A phenylalanine sat at one end of a largely hydrophobic helical face on the target, a putative bacterial pterin-4-alpha-carbinolamine dehydratase. That face and a neighboring strand formed the site for an 81-residue minibinder. All structures and binding outcomes here were predicted by computation, and none came from an assay.

Target sequence: MPNPLNEKEISEALTHLPGWSYDDSKITKKYHFKHFKEAMSFIIRVGFEAEAANHHPTIKNTYNIVKISLNTHDADNKVTNHDIDLAKTIEHFCWTDKA

Starting binder: DEDEDEDEEDEDEKNFRMEVEVSDKKGIQMRIIFRGKPYTFRLSGKLENATADVKAEAKKNGLPKSAYRIVRRIFRKMLNQ

The two are predicted to dock like this:
């Protein structure tokens, strides 16, 4: 059974996830891409990483803007380490952080 | 191989929209609207097979070559970043 994180634990985890916030029982980040194709490339990569982790985010997209939200259904729709871990994976491959 | 930022903007890209949904039951569902006509792809394989899988879905669904060119650019960027 996944262990829901309390707000202190979530806040600590978010100190390592620039741009991610906690609200409404989920962690969320909005990504701004220069072009539509980059947003699409990002979303599709998130999809493959979600498949690999067997943990799936909510994705909302408007043109070059992508909003990723994460919580864990099996943990009463609360945030768990599964959500934190996937957010970290997304940050590792995100090309908006050039280098 | 240096197709970043903004390629030459063309008419096909203006007629191309894509929506992606991700779920544990259906994997990656891509809904493409090209010139007003919808096409739905489902991808559930590993990242290493993504290019072959999307090519097969495009052929299976009859996606026009001009729309597939856009999809291929999206996948190339996904894999090269």
């Amino acid at each position: 059974m996944p262990n829901p994180l309390n707000e202190k634990e979530i806040s600590e985890a978010l100190t390592h996830l620039p741009g991610w916030s906690y609200d409404d029982s989920k962690i969320t980040k909005k990504y701004h891409f220069k072009h539509f194709k980059e947003a699409m490339s990002f979303i599709i990569r998130v999809g493959f990483e979600a498949e690999a982790a067997n943990h799936h985010p909510t994705i909302k997209n408007t043109y070059n803007i992508v909003k990723i939200s994460l919580n864990t259904h099996d943990a009463d729709n609360k945030v768990t380490n599964h959500d934190i871990d996937l957010a970290k994976t997304i940050e590792h491959f995100c090309w908006t952080d050039k280098a | 191989d240096e197709d970043e930022d903004e390629d030459e903007e063309d008419e096909d890209e203006k007629n191309f929209r894509m929506e992606v949904e991700v779920s544990d039951k259906k994997g990656i569902q891509m809904r493409i609207i090209f010139r007003g006509k919808p096409y739905t792809f489902r991808l559930s394989g590993k990242l290493e097979n993504a290019t072959a899988d999307v090519k097969a879905e495009a052929k299976k669904n009859g996606l026009p070559k001009s729309a597939y060119r856009i999809v291929r650019r999206i996948f190339r960027k996904m894999l090269n970043q």

Each trial mutated the parent sequence, meaning the best binder so far, and was compared with it.

## Trial 1: F75→R/K77→R

In the binder's third helix, F75 rested on target I44, while K77 touched target S41 and formed a salt bridge with E38. Our model estimated that F75→R/K77→R greatly diminished binding. No reliable bound arrangement emerged. Placing a charge against hydrophobic I44 was a plausible cause, although the mutations were not separated.

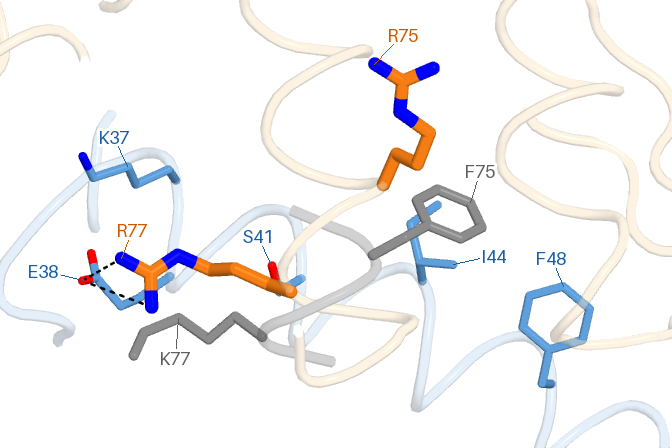
F75→R/K77→R, with old side chains in gray, new ones in orange, and target K37, E38, S41, I44 and F48 in blue. Dashes in these pictures mark polar contacts in a single prediction; the text goes by what most predictions agree on, which may be fewer bonds.

## Trial 2: D24→H

Binder D24 lay in a loop against target H56. With D24→H installed, the design was predicted to be a superior binder, and it became the parent sequence. H24 kept the H56 contact, and binder M18 gained one with target F36. A ring may have suited the target histidine better than a carboxylate, which is costly to remove from water.

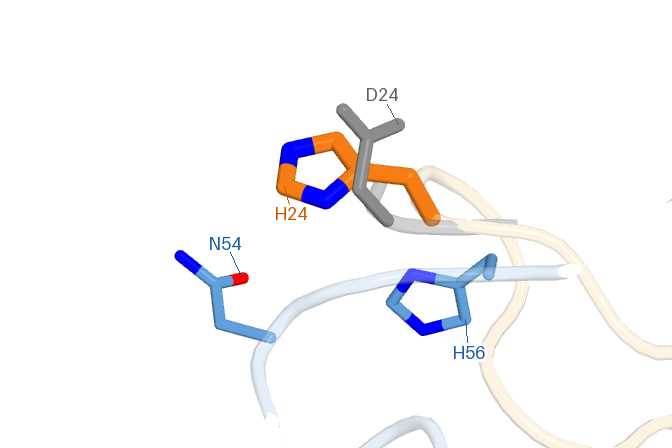
D24→H beside target N54 and H56.

## Trial 3: I28→V/F75→S

I28, on the binder's second strand, covered target G47 and F48, and binder F75 covered target I44. When I28→V/F75→S was introduced, the computed verdict was severe impairment. The binder could not be placed with confidence. Both side chains shrank and one became polar, which probably left the hydrophobic face poorly covered.

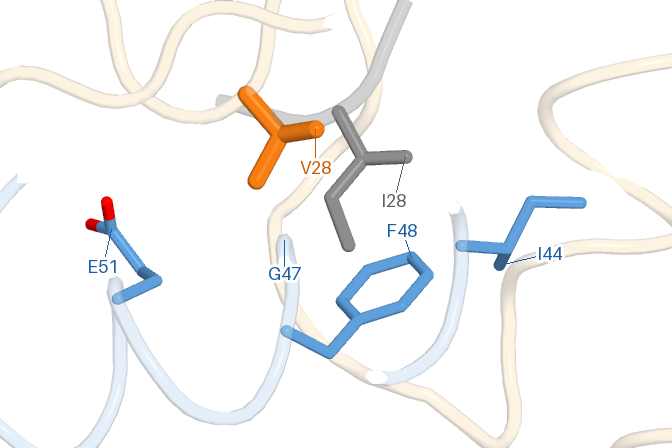
I28→V near target I44, G47, F48 and E51.

## Trial 4: V20→I/I74→S/K77→I

V20, on the binder's first strand, touched target I43 and I44. Binder I74 met target K37, M40 and S41, with a backbone hydrogen bond to S41, and binder K77 paired with target E38. Placed in the parent sequence, these mutations shifted predicted binding very unfavorably. No dependable complex was found, so contacts could not identify the culprit.

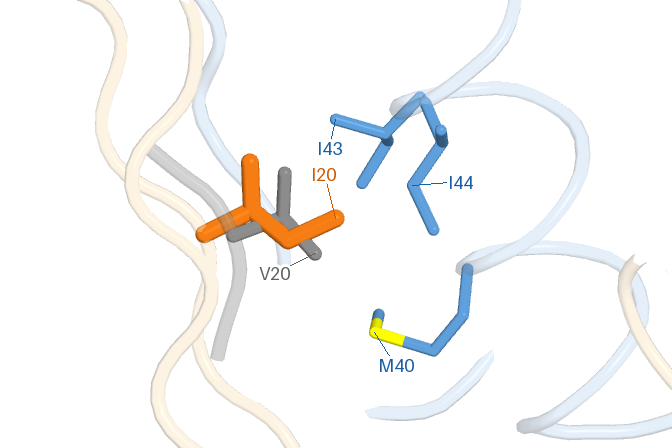
V20→I laid onto the earlier design's pose, with target M40, I43 and I44.

## Trial 5: V20→I/V22→P

Binder V20 contacted target I43 and I44, and V22, in the following loop, lay against target G47 and I59. The modelled outcome for V20→I/V22→P, relative to the parent sequence, was a large loss. The binder's position became uncertain. Proline restricts the backbone and removes its amide hydrogen, which this particular background may not have accommodated.

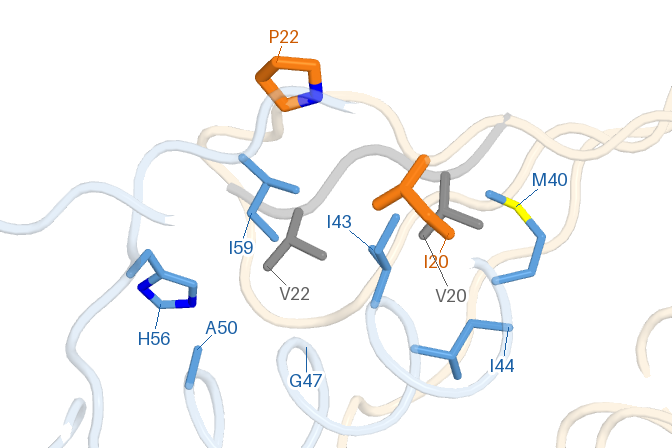
V20→I/V22→P overlaid on the earlier design's pose, near target I43, I44, G47, H56 and I59.

## Trial 6: V20→I/F75→I/K77→I

Binder V20 and F75 both touched target I44, and binder K77 still formed its salt bridge with target E38. Our model estimated that isoleucine at all three positions boosted binding, and the mutations were carried forward.

I20 reached target M40 as well as I43 and I44, I75 stayed on I44, and I77 kept S41. The salt bridge disappeared, as did binder M18's contact with target F36 and binder M78's backbone hydrogen bond to target R45. A better hydrophobic fit may have outweighed those losses. Unlike arginine or serine, isoleucine kept position 75 nonpolar, but no single mutation could take the credit.

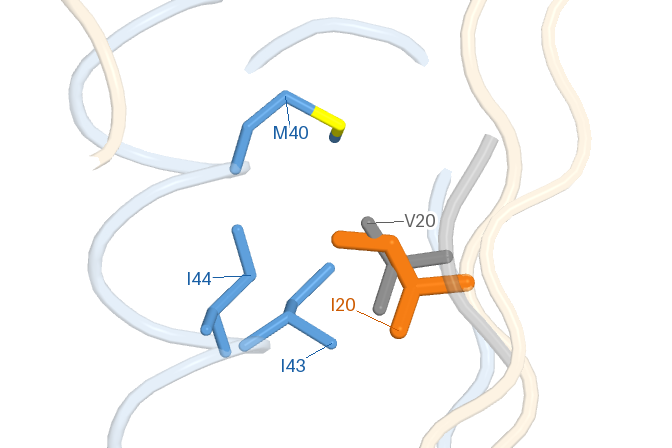
V20→I with target M40, I43 and I44.

## Trial 7: K46→R/I74→S

Binder loop residue K46 only grazed target F48, whereas binder I74 sat against target K37, M40 and S41. With K46→R/I74→S installed, the design was expected to be a far inferior binder. It had no trustworthy docked position. Lost packing at position 74 might have mattered in this background, though the arginine could not be excluded.

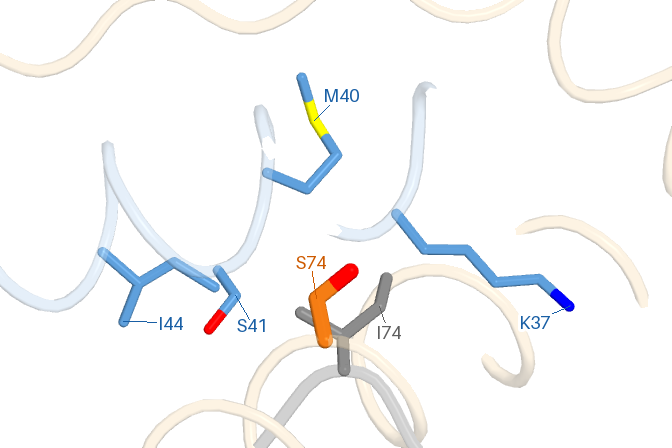
I74→S among target K37, M40, S41 and I44.

## Trial 8: V22→P/I74→S

Binder V22 now touched target G47, H56 and I59, while binder I74 retained its contacts with target K37, M40 and S41. When V22→P/I74→S was introduced, the predicted verdict was improvement, making this the new parent sequence.

The binder shifted on the target. P22 settled on target P57 and T58, and S74 touched only M40. Binder E13 traded its salt bridge with target K37 for contact with F36, binder F16 reached target M40, and binder R17 met target N61. Binder I20 left target M40 and I44, and in the new pose it lay on I43 and I59, sharing a backbone hydrogen bond with I59.

Both mutations had appeared in heavy predicted losses. Perhaps a stiffer loop and a smaller helix residue together allowed a seating that those earlier combinations could not reach.

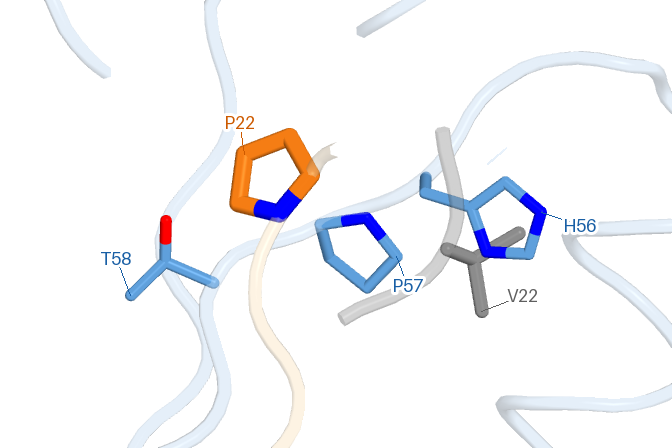
V22→P with target H56, P57 and T58, the old binder laid onto the new pose.

## Trial 9: E13→Y/S44→N

E13, in the binder's first helix, leaned on target F36, and binder S44 skimmed target E51. Putting E13→Y/S44→N into the parent sequence moved computed binding sharply for the worse. Y13 only brushed target Y63, and N44 had no persistent partner. Binder M18's hydrogen bond with target N61 became backbone-to-backbone, but M18 lost target I44, and binder E19 lost its salt bridge to target K60. The damage may therefore have spread along the first strand.

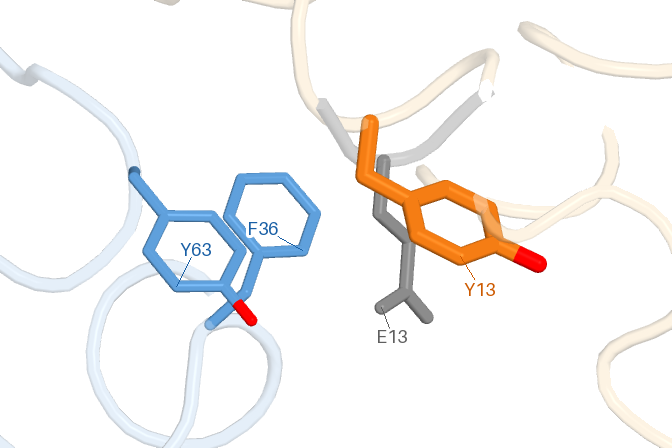
E13→Y with target F36 and Y63.

## Trial 10: A50→V/S74→I/I77→K

A50, in the binder's second helix, touched target F48. Binder S74 met target M40, and binder I77 met target K37 and S41. Against the parent sequence, the predicted outcome of these mutations was a heavy loss, with no convincing complex. Two of them restored starting residues, which may no longer have fitted the shifted pose. Valine might also have crowded F48.

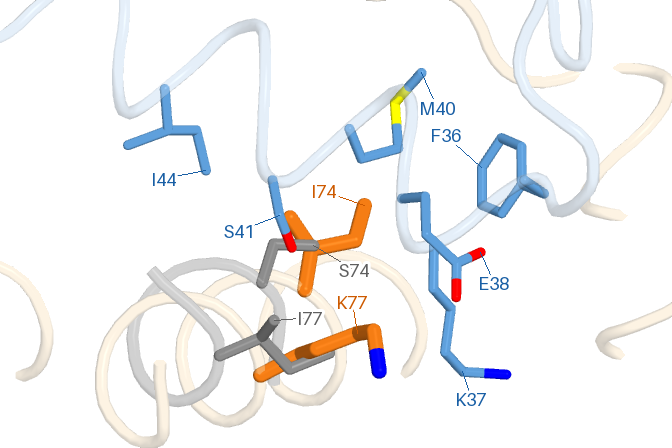
S74→I/I77→K near target K37, E38, M40 and S41.

## Trial 11: K14→F/M18→W/M78→W

Binder K14 scarcely reached target Y63. Binder M18 lay across target M40, I43 and I44, and binder M78 across target I44, R45 and F48. Our model estimated that these aromatic mutations weakened binding greatly. It found no reliable placement. Methionine bends to fit its surroundings, so rigid, bulky tryptophans plausibly held the surfaces apart.

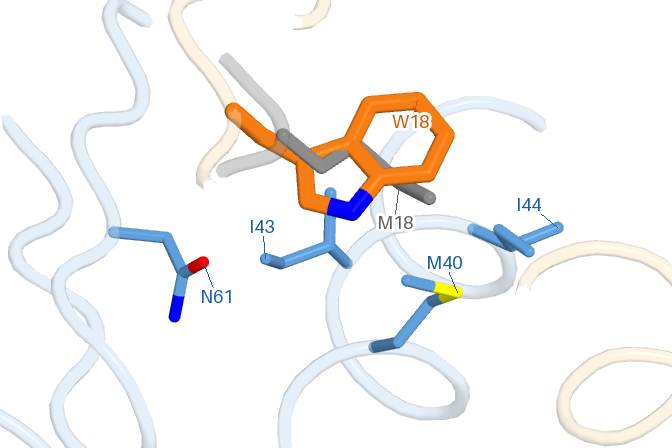
M18→W with target M40, I43, I44 and N61.

## Trial 12: E21→K/G27→P/G45→Y

Binder E21 lightly touched target P57, binder G27 made a backbone hydrogen bond to target E51, and binder G45 grazed target F48 and E51. With all three mutations installed, the design was predicted to be a much poorer binder.

K21 remained marginal, P27 lost the hydrogen bond, and Y45 rested on E51. Binder S23 and I28 gained backbone hydrogen bonds to target H56 and E51, respectively, but binder E19 lost target K60 and binder I20 lost target I43. The new contacts apparently failed to compensate for a loosened first strand and proline's missing amide hydrogen.

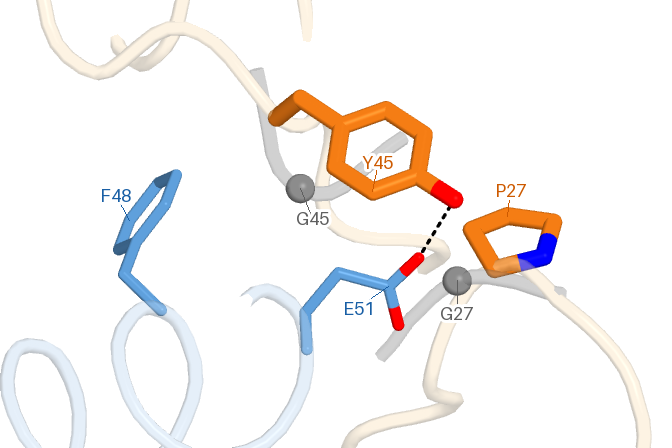
G27→P/G45→Y beside target F48 and E51.

## Trial 13: E13→Q/R17→S/E19→Y

Binder E13 touched target F36, binder R17 lay on target N61, and binder E19 formed the salt bridge with target K60. Once these mutations were introduced, the modelled verdict was major impairment. Q13 kept F36, S17 hardly reached N61, and Y19 contacted K60 without charge pairing. Binder P22 lost target T58, although binder M78 gained a backbone hydrogen bond to target S41. A weaker hold on the target strand seemed the likeliest explanation.

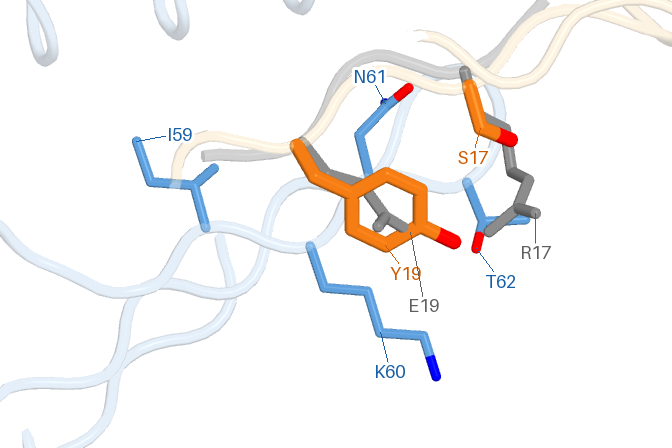
R17→S/E19→Y along target I59, K60, N61 and T62.

## Trial 14: I20→Y/K46→W/A50→F

Binder I20 sat on target I43 and I59, while binder A50 and, faintly, K46 touched target F48. In the parent sequence, these mutations shifted expected binding strongly downward. The complex could not be modelled with confidence. All three added large rings, so overcrowding was a reasonable guess.

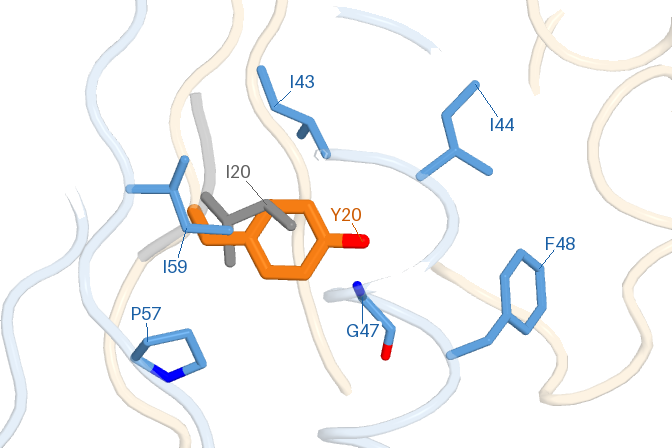
I20→Y among target I43, I44, G47, F48, P57 and I59.

## Trial 15: P22→V/G27→N/I77→K

Binder P22 rested on target P57 and T58, binder G27 hydrogen-bonded to target E51, and binder I77 touched target K37 and S41. The computed outcome of mutating them, compared with the parent sequence, was a large loss. No well-defined pose remained. Restoring valine while keeping S74 may have split a cooperating pair, though either accompanying mutation could have contributed.

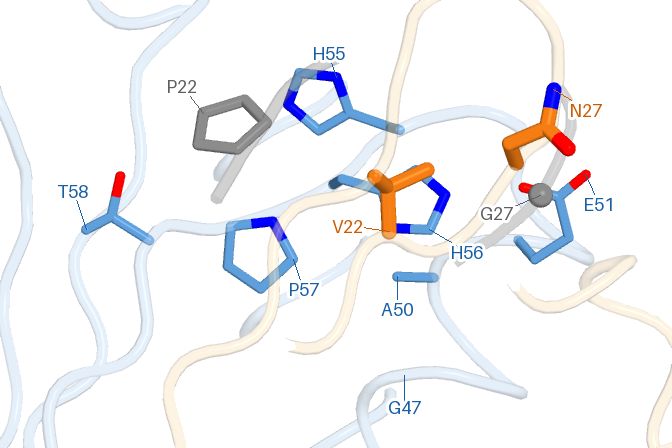
P22→V/G27→N laid onto the earlier design's pose, near target E51, H56, P57 and T58.

## Trial 16: M18→A/S74→I

Binder M18 covered target M40, I43 and I44 and made a backbone hydrogen bond to N61, while binder S74 touched target M40. Our model estimated that M18→A/S74→I severely diminished binding, and it gave no credible bound position. Alanine probably left a hydrophobic gap, and isoleucine may again have conflicted with the shifted pose.

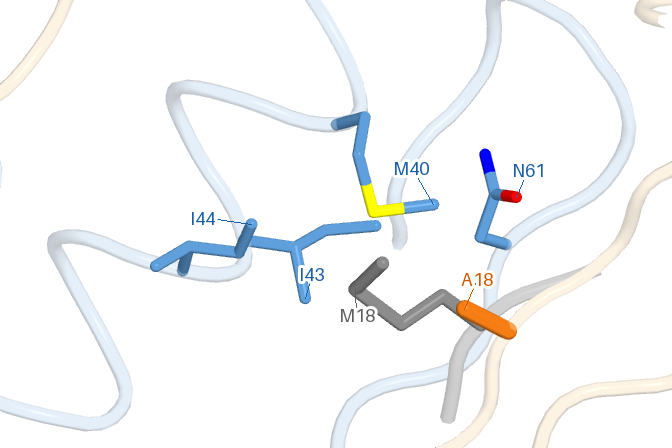
M18→A with target M40, I43, I44 and N61.

## What the predictions favored

The best design came from trial 8 and carried V20→I/V22→P/D24→H/I74→S/F75→I/K77→I. It was predicted to bind far better than the starting binder, with a confidently modelled interface.

Final binder: DEDEDEDEEDEDEKNFRMEIEPSHKKGIQMRIIFRGKPYTFRLSGKLENATADVKAEAKKNGLPKSAYRIVRRSIRIMLNQ

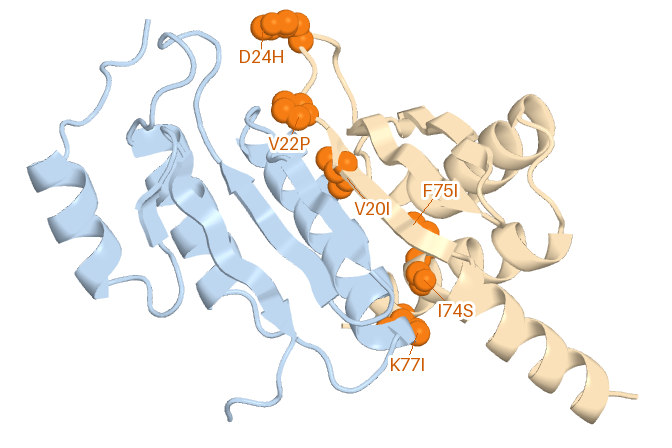
The whole final complex, with the target in pale blue, the binder in pale orange, and side chains that differ from the start as orange spheres.

The predictions favored nonpolar cover over the target helix. Binder F16 covered target F36 and M40, and binder M18, I20 and I75 shared the patch of target M40, I43 and I44. Binder I28, L47, A50 and M78 surrounded target F48, while binder I77 lay on target K37 and S41. Apart from F16, these side chains were all aliphatic or flexible methionines.

Polar contacts bordered that core. The favored design had backbone hydrogen bonds from binder M18, I20 and G27 to target N61, I59 and E51, respectively, along with a long side chain at binder position 17 and an acid at 19 facing target K60. Binder H24, the only mutation tested alone, ended up against target H73. Proline at binder position 22 and serine at 74 were favored as a pair.

The predictions disfavored combinations that split that pair, made binder position 75 polar, shrank binder M18, put large rings at binder positions 18, 20, 50 or 78, or broke the salt bridge to target K60. Each of those warnings came from several simultaneous mutations, so none was established for one residue alone.